Interviewer: The target is an Hpt domain from Eubacteriales: MTLEQFYDTIGGDYKKTISRLSSEALVKKFVLKYADDRTCLELADAIESQDWSAAFRAAHTLKGIALNLGFDSLYTVSSELTEVLRGGRPLTDMSLWTAVDAGNANIVRAIGEIDA

The starting design is a 67-residue minibinder: SVNLTPKELFRAFLKLIKRLLKKIKKAIKKVKKAKKDGDKKEARKAEDELHDLIVFVGISIAIYLAD

A model of the two together, with the target as the first chain:
């Protein structure tokens, strides 16, 4: 798929992201490297360990990445997760984490389908 | 594939960093104003915006240099 089709697939905004990041070449470079980003793995580990301060920091970082790369669907759910974890509060609704985990998995899968 | 030359990619990256630094300056001003005004909700919002920009600057530099 093209980079534009990738953004359609993952619920993002291609044109807005190109404008934010200056060029399609930079956006493609950053999107391809997202598959190697460990932030969502760190979030999963923090939640499993019940380290809620670490979970907040990882969720907050993931939100910032999603916002700037134009991953709007992931940004929405990671922003909600960030707010419930703020101040190191325990996560009581696992559906937010499930949505973030699924959103990340969908993006990583779709990255593997971008044309070389 | 159609890629930018190394020189063109570097210039696009510098343009991005310049834009991000400008947004960071604006976000710092928003934080200062909100704290001076005692507006805790606006201060928290502006601090989150500043955090998101700082995180992305760091990630952008790391990704650009990873090649």
């Amino acid at each position: 798929m093209t980079l534009e089709q990738f953004y359609d697939t993952i619920g993002g905004d291609y044109k807005k992201t190109i404008s934010r990041l200056s060029s399609e070449a930079l956006v493609k470079k950053f999107v391809l490297k997202y598959a190697d980003d460990r932030t969502c793995l760190e979030l999963a580990d923090a939640i499993e360990s019940q380290d809620w301060s670490a979970a907040f920091r990882a969720a907050h970082t993931l939100k910032g990445i999603a916002l700037n790369l134009g991953f709007d669907s992931l940004y929405t759910v990671s922003s909600e997760l960030t707010e419930v974890l703020r101040g190191g509060r325990p996560l009581t609704d696992m559906s937010l984490w499930t949505a973030v985990d699924a959103g990340n998995a969908n993006i990583v899968r779709a990255i593997g389908e971008i044309d070389a | 594939s159609v890629n930018l030359t190394p020189k063109e990619l570097f210039r696009a990256f510098l343009k991005l960093i310049k834009r991000l630094l400008k947004k960071i300056k604006k976000a710092i001003k928003k934080v200062k104003k909100a704290k001076k005004d005692g507006d805790k909700k606006e201060a928290r919002k502006a601090e989150d915006e500043l955090h998101d920009l700082i995180v992305f600057v760091g990630i952008s530099i790391a990704i650009y240099l990873a090649d």

Where do they meet?

Designer: The binder's first helix covers target L21 and L26. Its second crosses a largely nonpolar patch around target F30, G64, I65 and L69, with target H60 and R86 toward one end and target K29 and K33 toward the other. All structures and outcomes here are computed, not measured, with each effect drawn from comparing predicted interfaces. Substitutions carry forward only when a candidate scores above the running best.

Interviewer: What do R44D and D48H do in the second helix?

Designer: The candidate scores far below the starting design. Binder R44 and D48 form salt bridges with target E83 and R86, respectively. Disrupting both pairs may explain why the candidate cannot be placed reliably.

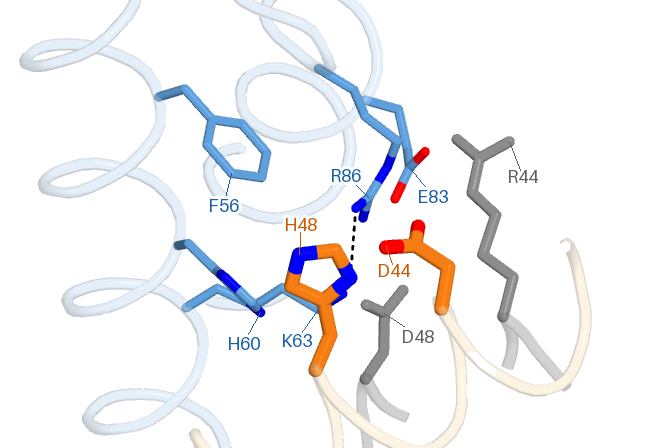
Binder R44D and D48H near target E83 and R86, with old side chains gray, new ones orange and target residues blue. These views use one predicted model apiece and draw its polar contacts as dashes; the text follows the consensus of the predictions, so the two can differ.

Interviewer: And D48N with H51Y?

Designer: The predicted effect is negative. Asparagine removes the charge facing target R86, and tyrosine replaces a histidine hydrogen-bonded to target H60. Either could matter, but the new contacts are uncertain.

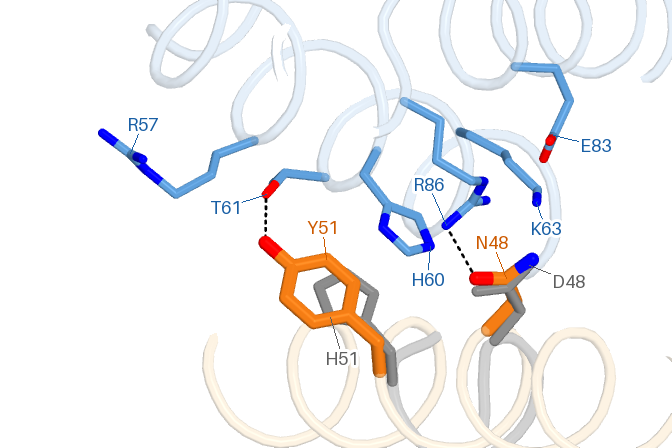
Binder D48N and H51Y near target H60 and R86.

Interviewer: What about H51N, D52L and I59Q?

Designer: They are predicted to be tolerated, with no gain to carry forward. Binder N51 largely lets go of target H60, while position 52 trades target L67 for H60, perhaps compensating. Glutamine rests against target I65 as isoleucine does.

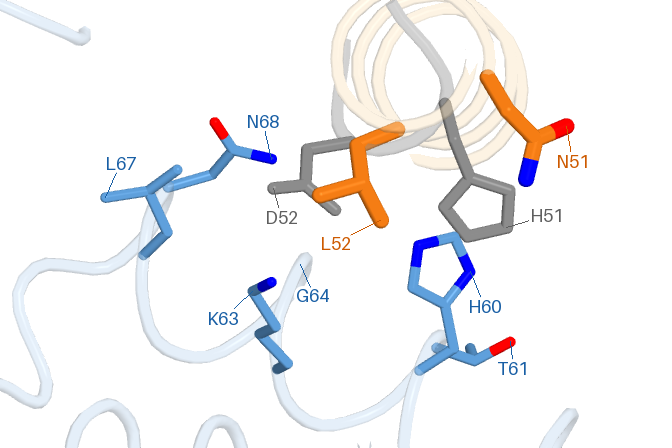
Binder D52L and H51N near target H60, G64 and L67.

Interviewer: How do A12K, L16R, D48Y and Y64W fare?

Designer: The modelled interface deteriorates sharply, and no dependable arrangement emerges. Binder A12 and L16 both lie against target L26, a nonpolar surface that probably suits charges poorly. The acid pairing with target R86 also goes, while the replaced Y64 only grazes target K29.

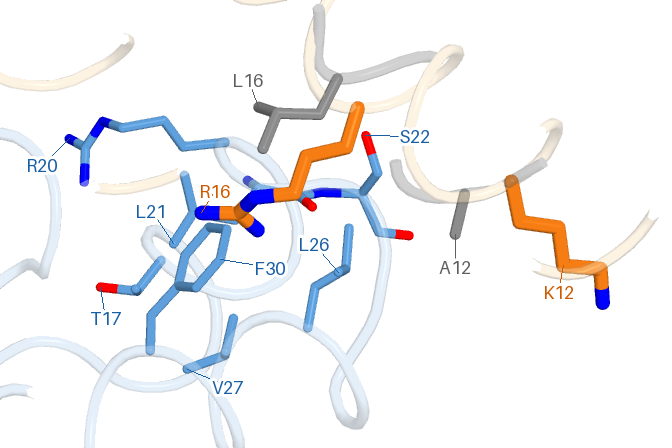
Binder L16R and A12K, laid onto the earlier design's pose, near target L21, L26 and F30.

Interviewer: And A12K with F13Y and H51A?

Designer: This candidate scores below the starting design. Its placement is unresolved, but it adds polarity at two positions touching target L26 and removes the histidine bonded to target H60, both plausible costs.

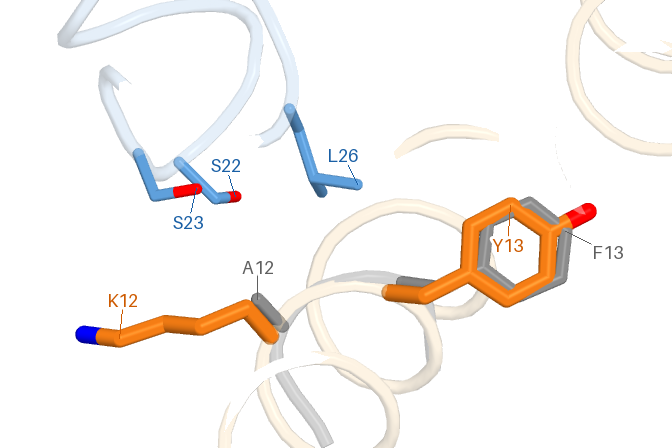
Binder A12K and F13Y near target S22, S23 and L26.

Interviewer: What happens with L4M, S60A and I63Y?

Designer: The modelled interface improves greatly, making this the running best. Binder Y63 keeps isoleucine's contacts with target F30 and K33, reaches target Y34 and hydrogen-bonds to target D37. A ring tipped with a hydroxyl seems suited to that mixed surface. Binder A60 stays against target F30, loop residue M4 adds target S23, and Y64 gains a backbone hydrogen bond with target K29. The credit belongs to the whole set.

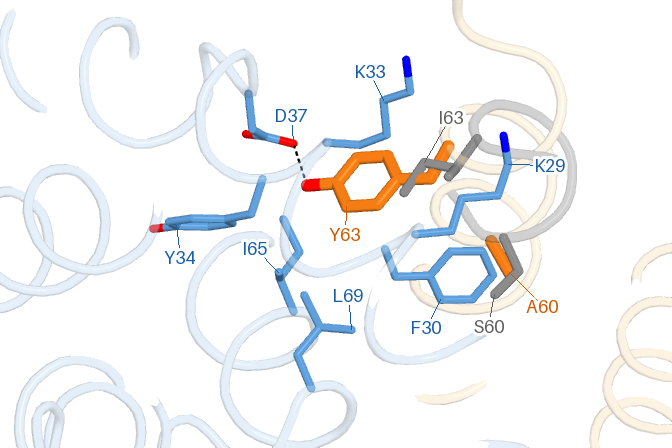
Binder I63Y and S60A near target F30, K33, Y34 and D37.

Interviewer: From there, what about D52Y and F56K?

Designer: The pair is predicted to be severely damaging, with no trustworthy placement. In the running best, binder D52 hydrogen-bonds to target H60 and pairs with target K63, while F56 nestles among target L21, F30, N68 and L69. Burying lysine there is probably costly.

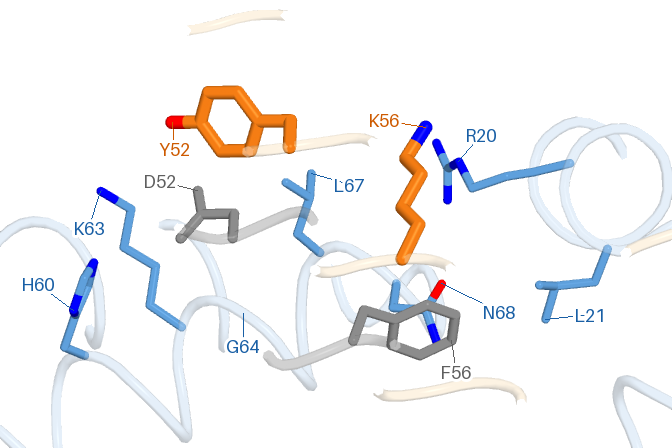
Binder F56K and D52Y near target L21, H60, K63 and N68.

Interviewer: And L9F, F13Y and I59L?

Designer: The candidate scores below the running best. Binder F9 adds target K29, Y13 sits more closely against target L26, and L59 still meets target I65. These contacts don't explain the decline.

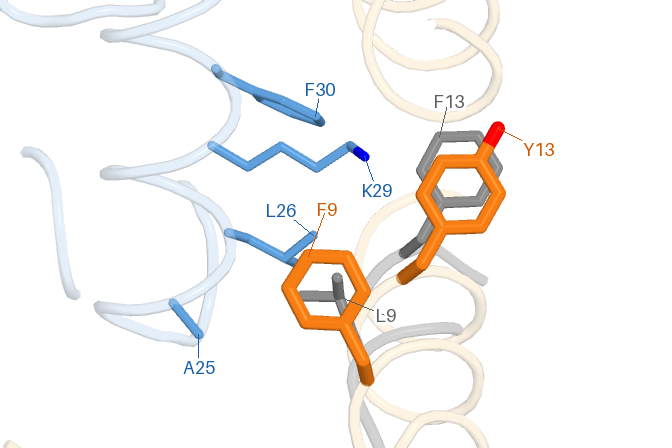
Binder L9F and F13Y near target A25, L26 and K29.

Interviewer: What do H51Q and D52W do?

Designer: Their predicted effect is negative. Both hydrogen bonds to target H60 disappear, as does D52's salt bridge with target K63. Tryptophan leans on target L67 instead, and binder V55 loses target T61, suggesting that the bulk disturbs the helix's fit.

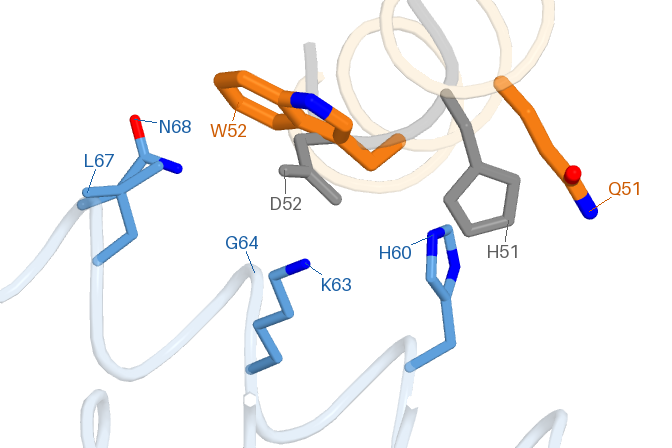
Binder D52W and H51Q near target H60, K63 and L67.

Interviewer: How about I59P with Y64K?

Designer: The modelled interface deteriorates greatly. Position 59 loses target I65, position 64 loses target K29, and neither finds a lasting partner. Proline lacks the backbone hydrogen a helix needs, so distortion may contribute.

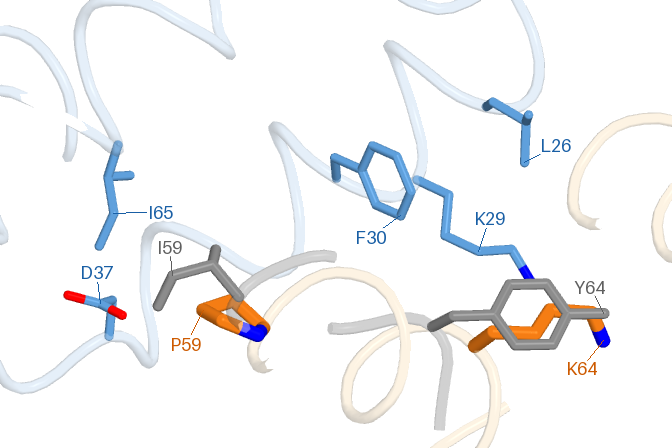
Binder Y64K and I59P near target K29 and I65.

Interviewer: And K15M, F56V and A60S?

Designer: Together they are predicted to be damaging. Valine touches target G64 and N68 but seems too short to reach target L21, F30 and L69 as phenylalanine does. Binder S60 gains a hydrogen bond to target N68, while position 15 still only brushes target S22.

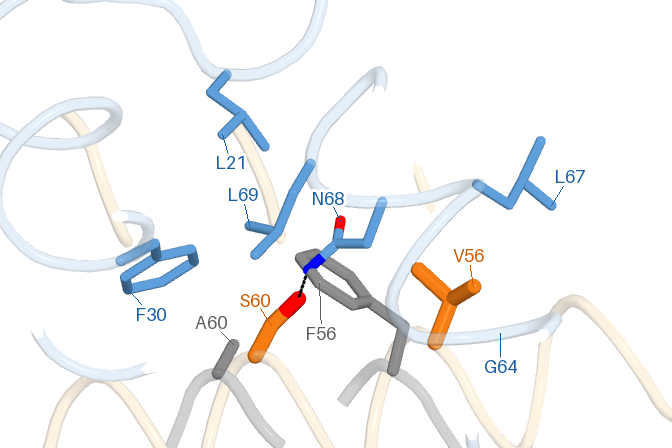
Binder F56V and A60S near target L21, F30, N68 and L69.

Interviewer: What about R19K with F56Q?

Designer: That scores below the running best. Glutamine meets target L67 and makes a backbone hydrogen bond with target N68, but abandons phenylalanine's nonpolar partners. Lysine keeps arginine's hydrogen bond to the target S19 backbone, losing those to target R20 and S22. Binder D48 also loses its salt bridges.

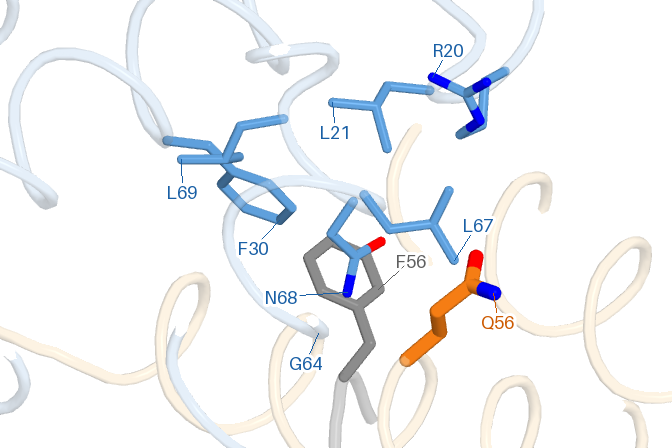
Binder F56Q near target L21, F30, L67 and N68.

Interviewer: And V2N with H51Q?

Designer: The candidate scores about level, so the running best stands. Position 2, in the binder's opening loop, releases target E24 and A25, while Q51 touches target H60 without the hydrogen bond. This tolerance points toward tryptophan as the liability in the H51Q and D52W pair.

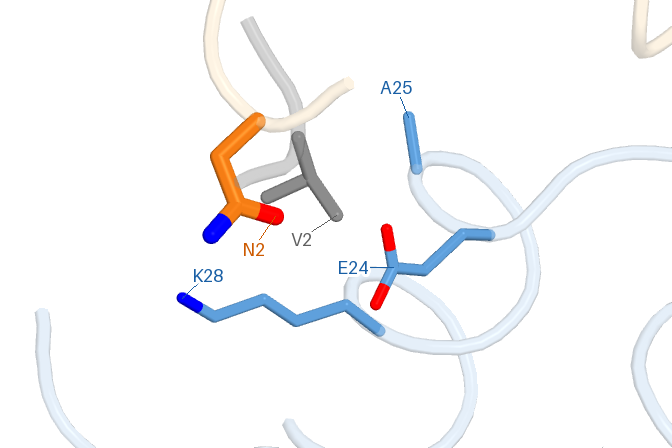
Binder V2N near target E24, A25 and K28.

Interviewer: How do V2N, F56Q and A62S fare?

Designer: The predicted effect is negative. Binder Q56 again gives up target L21, F30 and L69, and D48 again loses its salt bridges. Since V2N appears tolerable and position 62 has no consistent target contact before or after, F56Q is the likeliest cause.

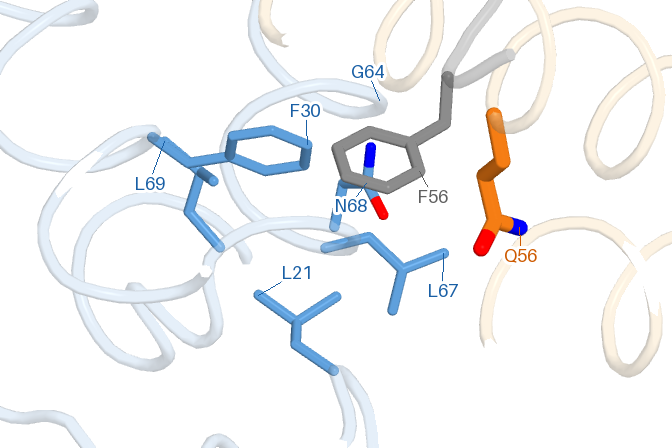
Binder F56Q near target F30, L67, N68 and L69.

Interviewer: What about R19K with D52L?

Designer: The pair is predicted to be advantageous, and both join the running best. Leucine replaces aspartate's polar bonds to target H60 and K63 with packing, plausibly against the histidine ring and lysine's carbon chain. Binder K19 holds the backbone of target S19 and R20, F13 gains target F30, and H51 loses target H60. Neither substitution's share is isolated.

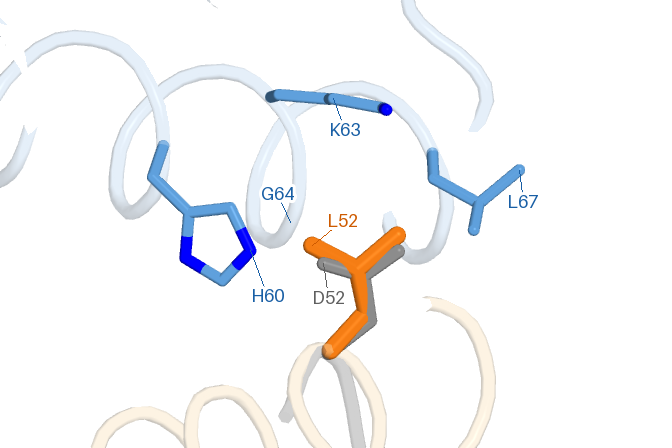
Binder D52L near target H60 and K63.

Interviewer: And M4Q, K15Q, L16N and L52F?

Designer: This candidate scores far below the running best. Binder N16 loses target F30 and puts an amide against target L21 and L26, probably a poor match. Binder Q4 gains a hydrogen bond to target S23, while Q15 and F52 keep their predecessors' partners, so the contacts only partly explain so large a drop.

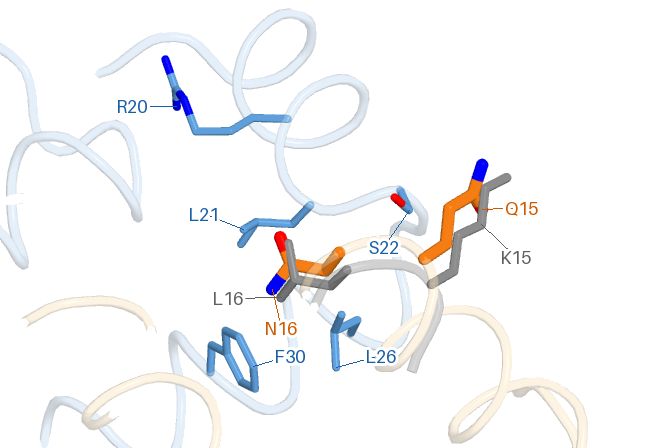
Binder L16N and K15Q near target L21, S22, L26 and F30.

Interviewer: What happens with L16A, F56M, I59Q and L65F?

Designer: The modelled interface improves, and all four carry forward. Methionine leaves target L21, F30 and L69 to lie along target G64, L67 and N68, with a backbone hydrogen bond to the last. Glutamine has similar partners in the F56Q candidates, so methionine's nonpolar character may matter. Binder Q59 adds target T61 to I65, A16 keeps only target L21, and position 65 stays off the interface. No single substitution can claim the gain.

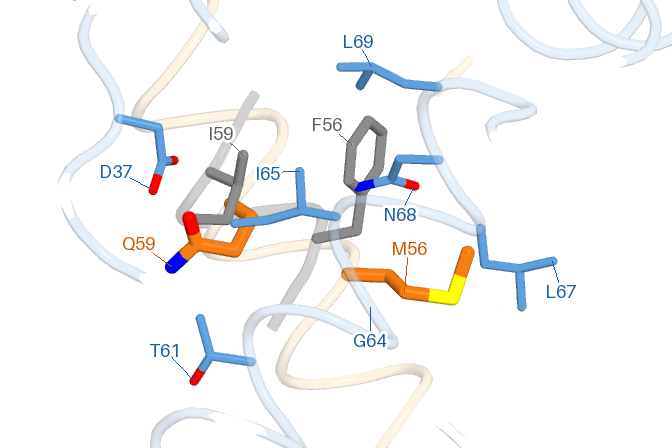
Binder F56M and I59Q near target T61, G64, I65, L67 and N68.

Interviewer: And L52W with D67N?

Designer: The predicted effect is strongly negative. Tryptophan adds target G64 to H60 and K63, and the binder's terminal N67 gains a backbone hydrogen bond with target K33. However, binder V55, M56 and Q59 lose target H60, G64 and T61, respectively, suggesting that the large ring displaces its neighbours.

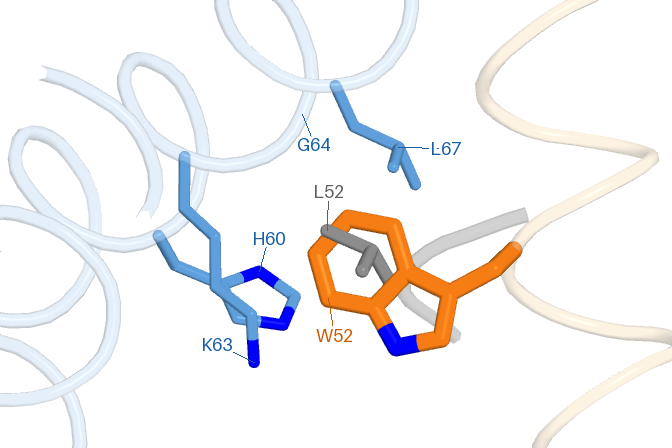
Binder L52W near target H60, K63 and G64.

Interviewer: Which design comes out best overall?

Designer: The one carrying L4M, L16A, R19K, D52L, F56M, I59Q, S60A, I63Y and L65F. It scores far above the start, and its interface is confidently predicted.

Its sequence is: SVNMTPKELFRAFLKAIKKLLKKIKKAIKKVKKAKKDGDKKEARKAEDELHLLIVMVGQAIAYYFAD

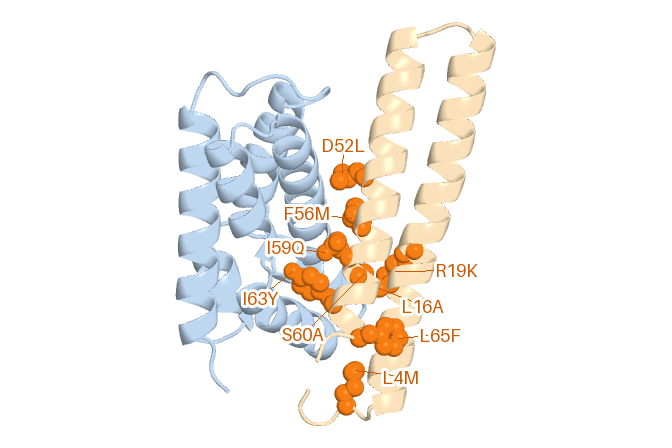
The final complex, with the target pale blue, the binder pale orange and side chains that differ from the start as orange spheres.

Interviewer: What does this target want from a binder?

Designer: The predictions favor a second helix with leucine at 52 against target H60 and K63, a sizeable nonpolar residue such as methionine or phenylalanine at 56, alanine at 60 against target F30, and tyrosine at 63 reaching target D37. Glutamine or isoleucine fits at 59, while binder D48 pairs with target R86 and Y64 meets target K29. On the first helix, they favor nonpolar residues at 9, 13 and 16 over target L21 and L26, with lysine or arginine at 19 bonding to the target backbone.

They disfavor aromatics at 52, lysine, glutamine or valine at 56, proline at 59, charged or polar residues at 12 and 16, and replacing D48. Because every candidate combines substitutions, each of these preferences remains an inference.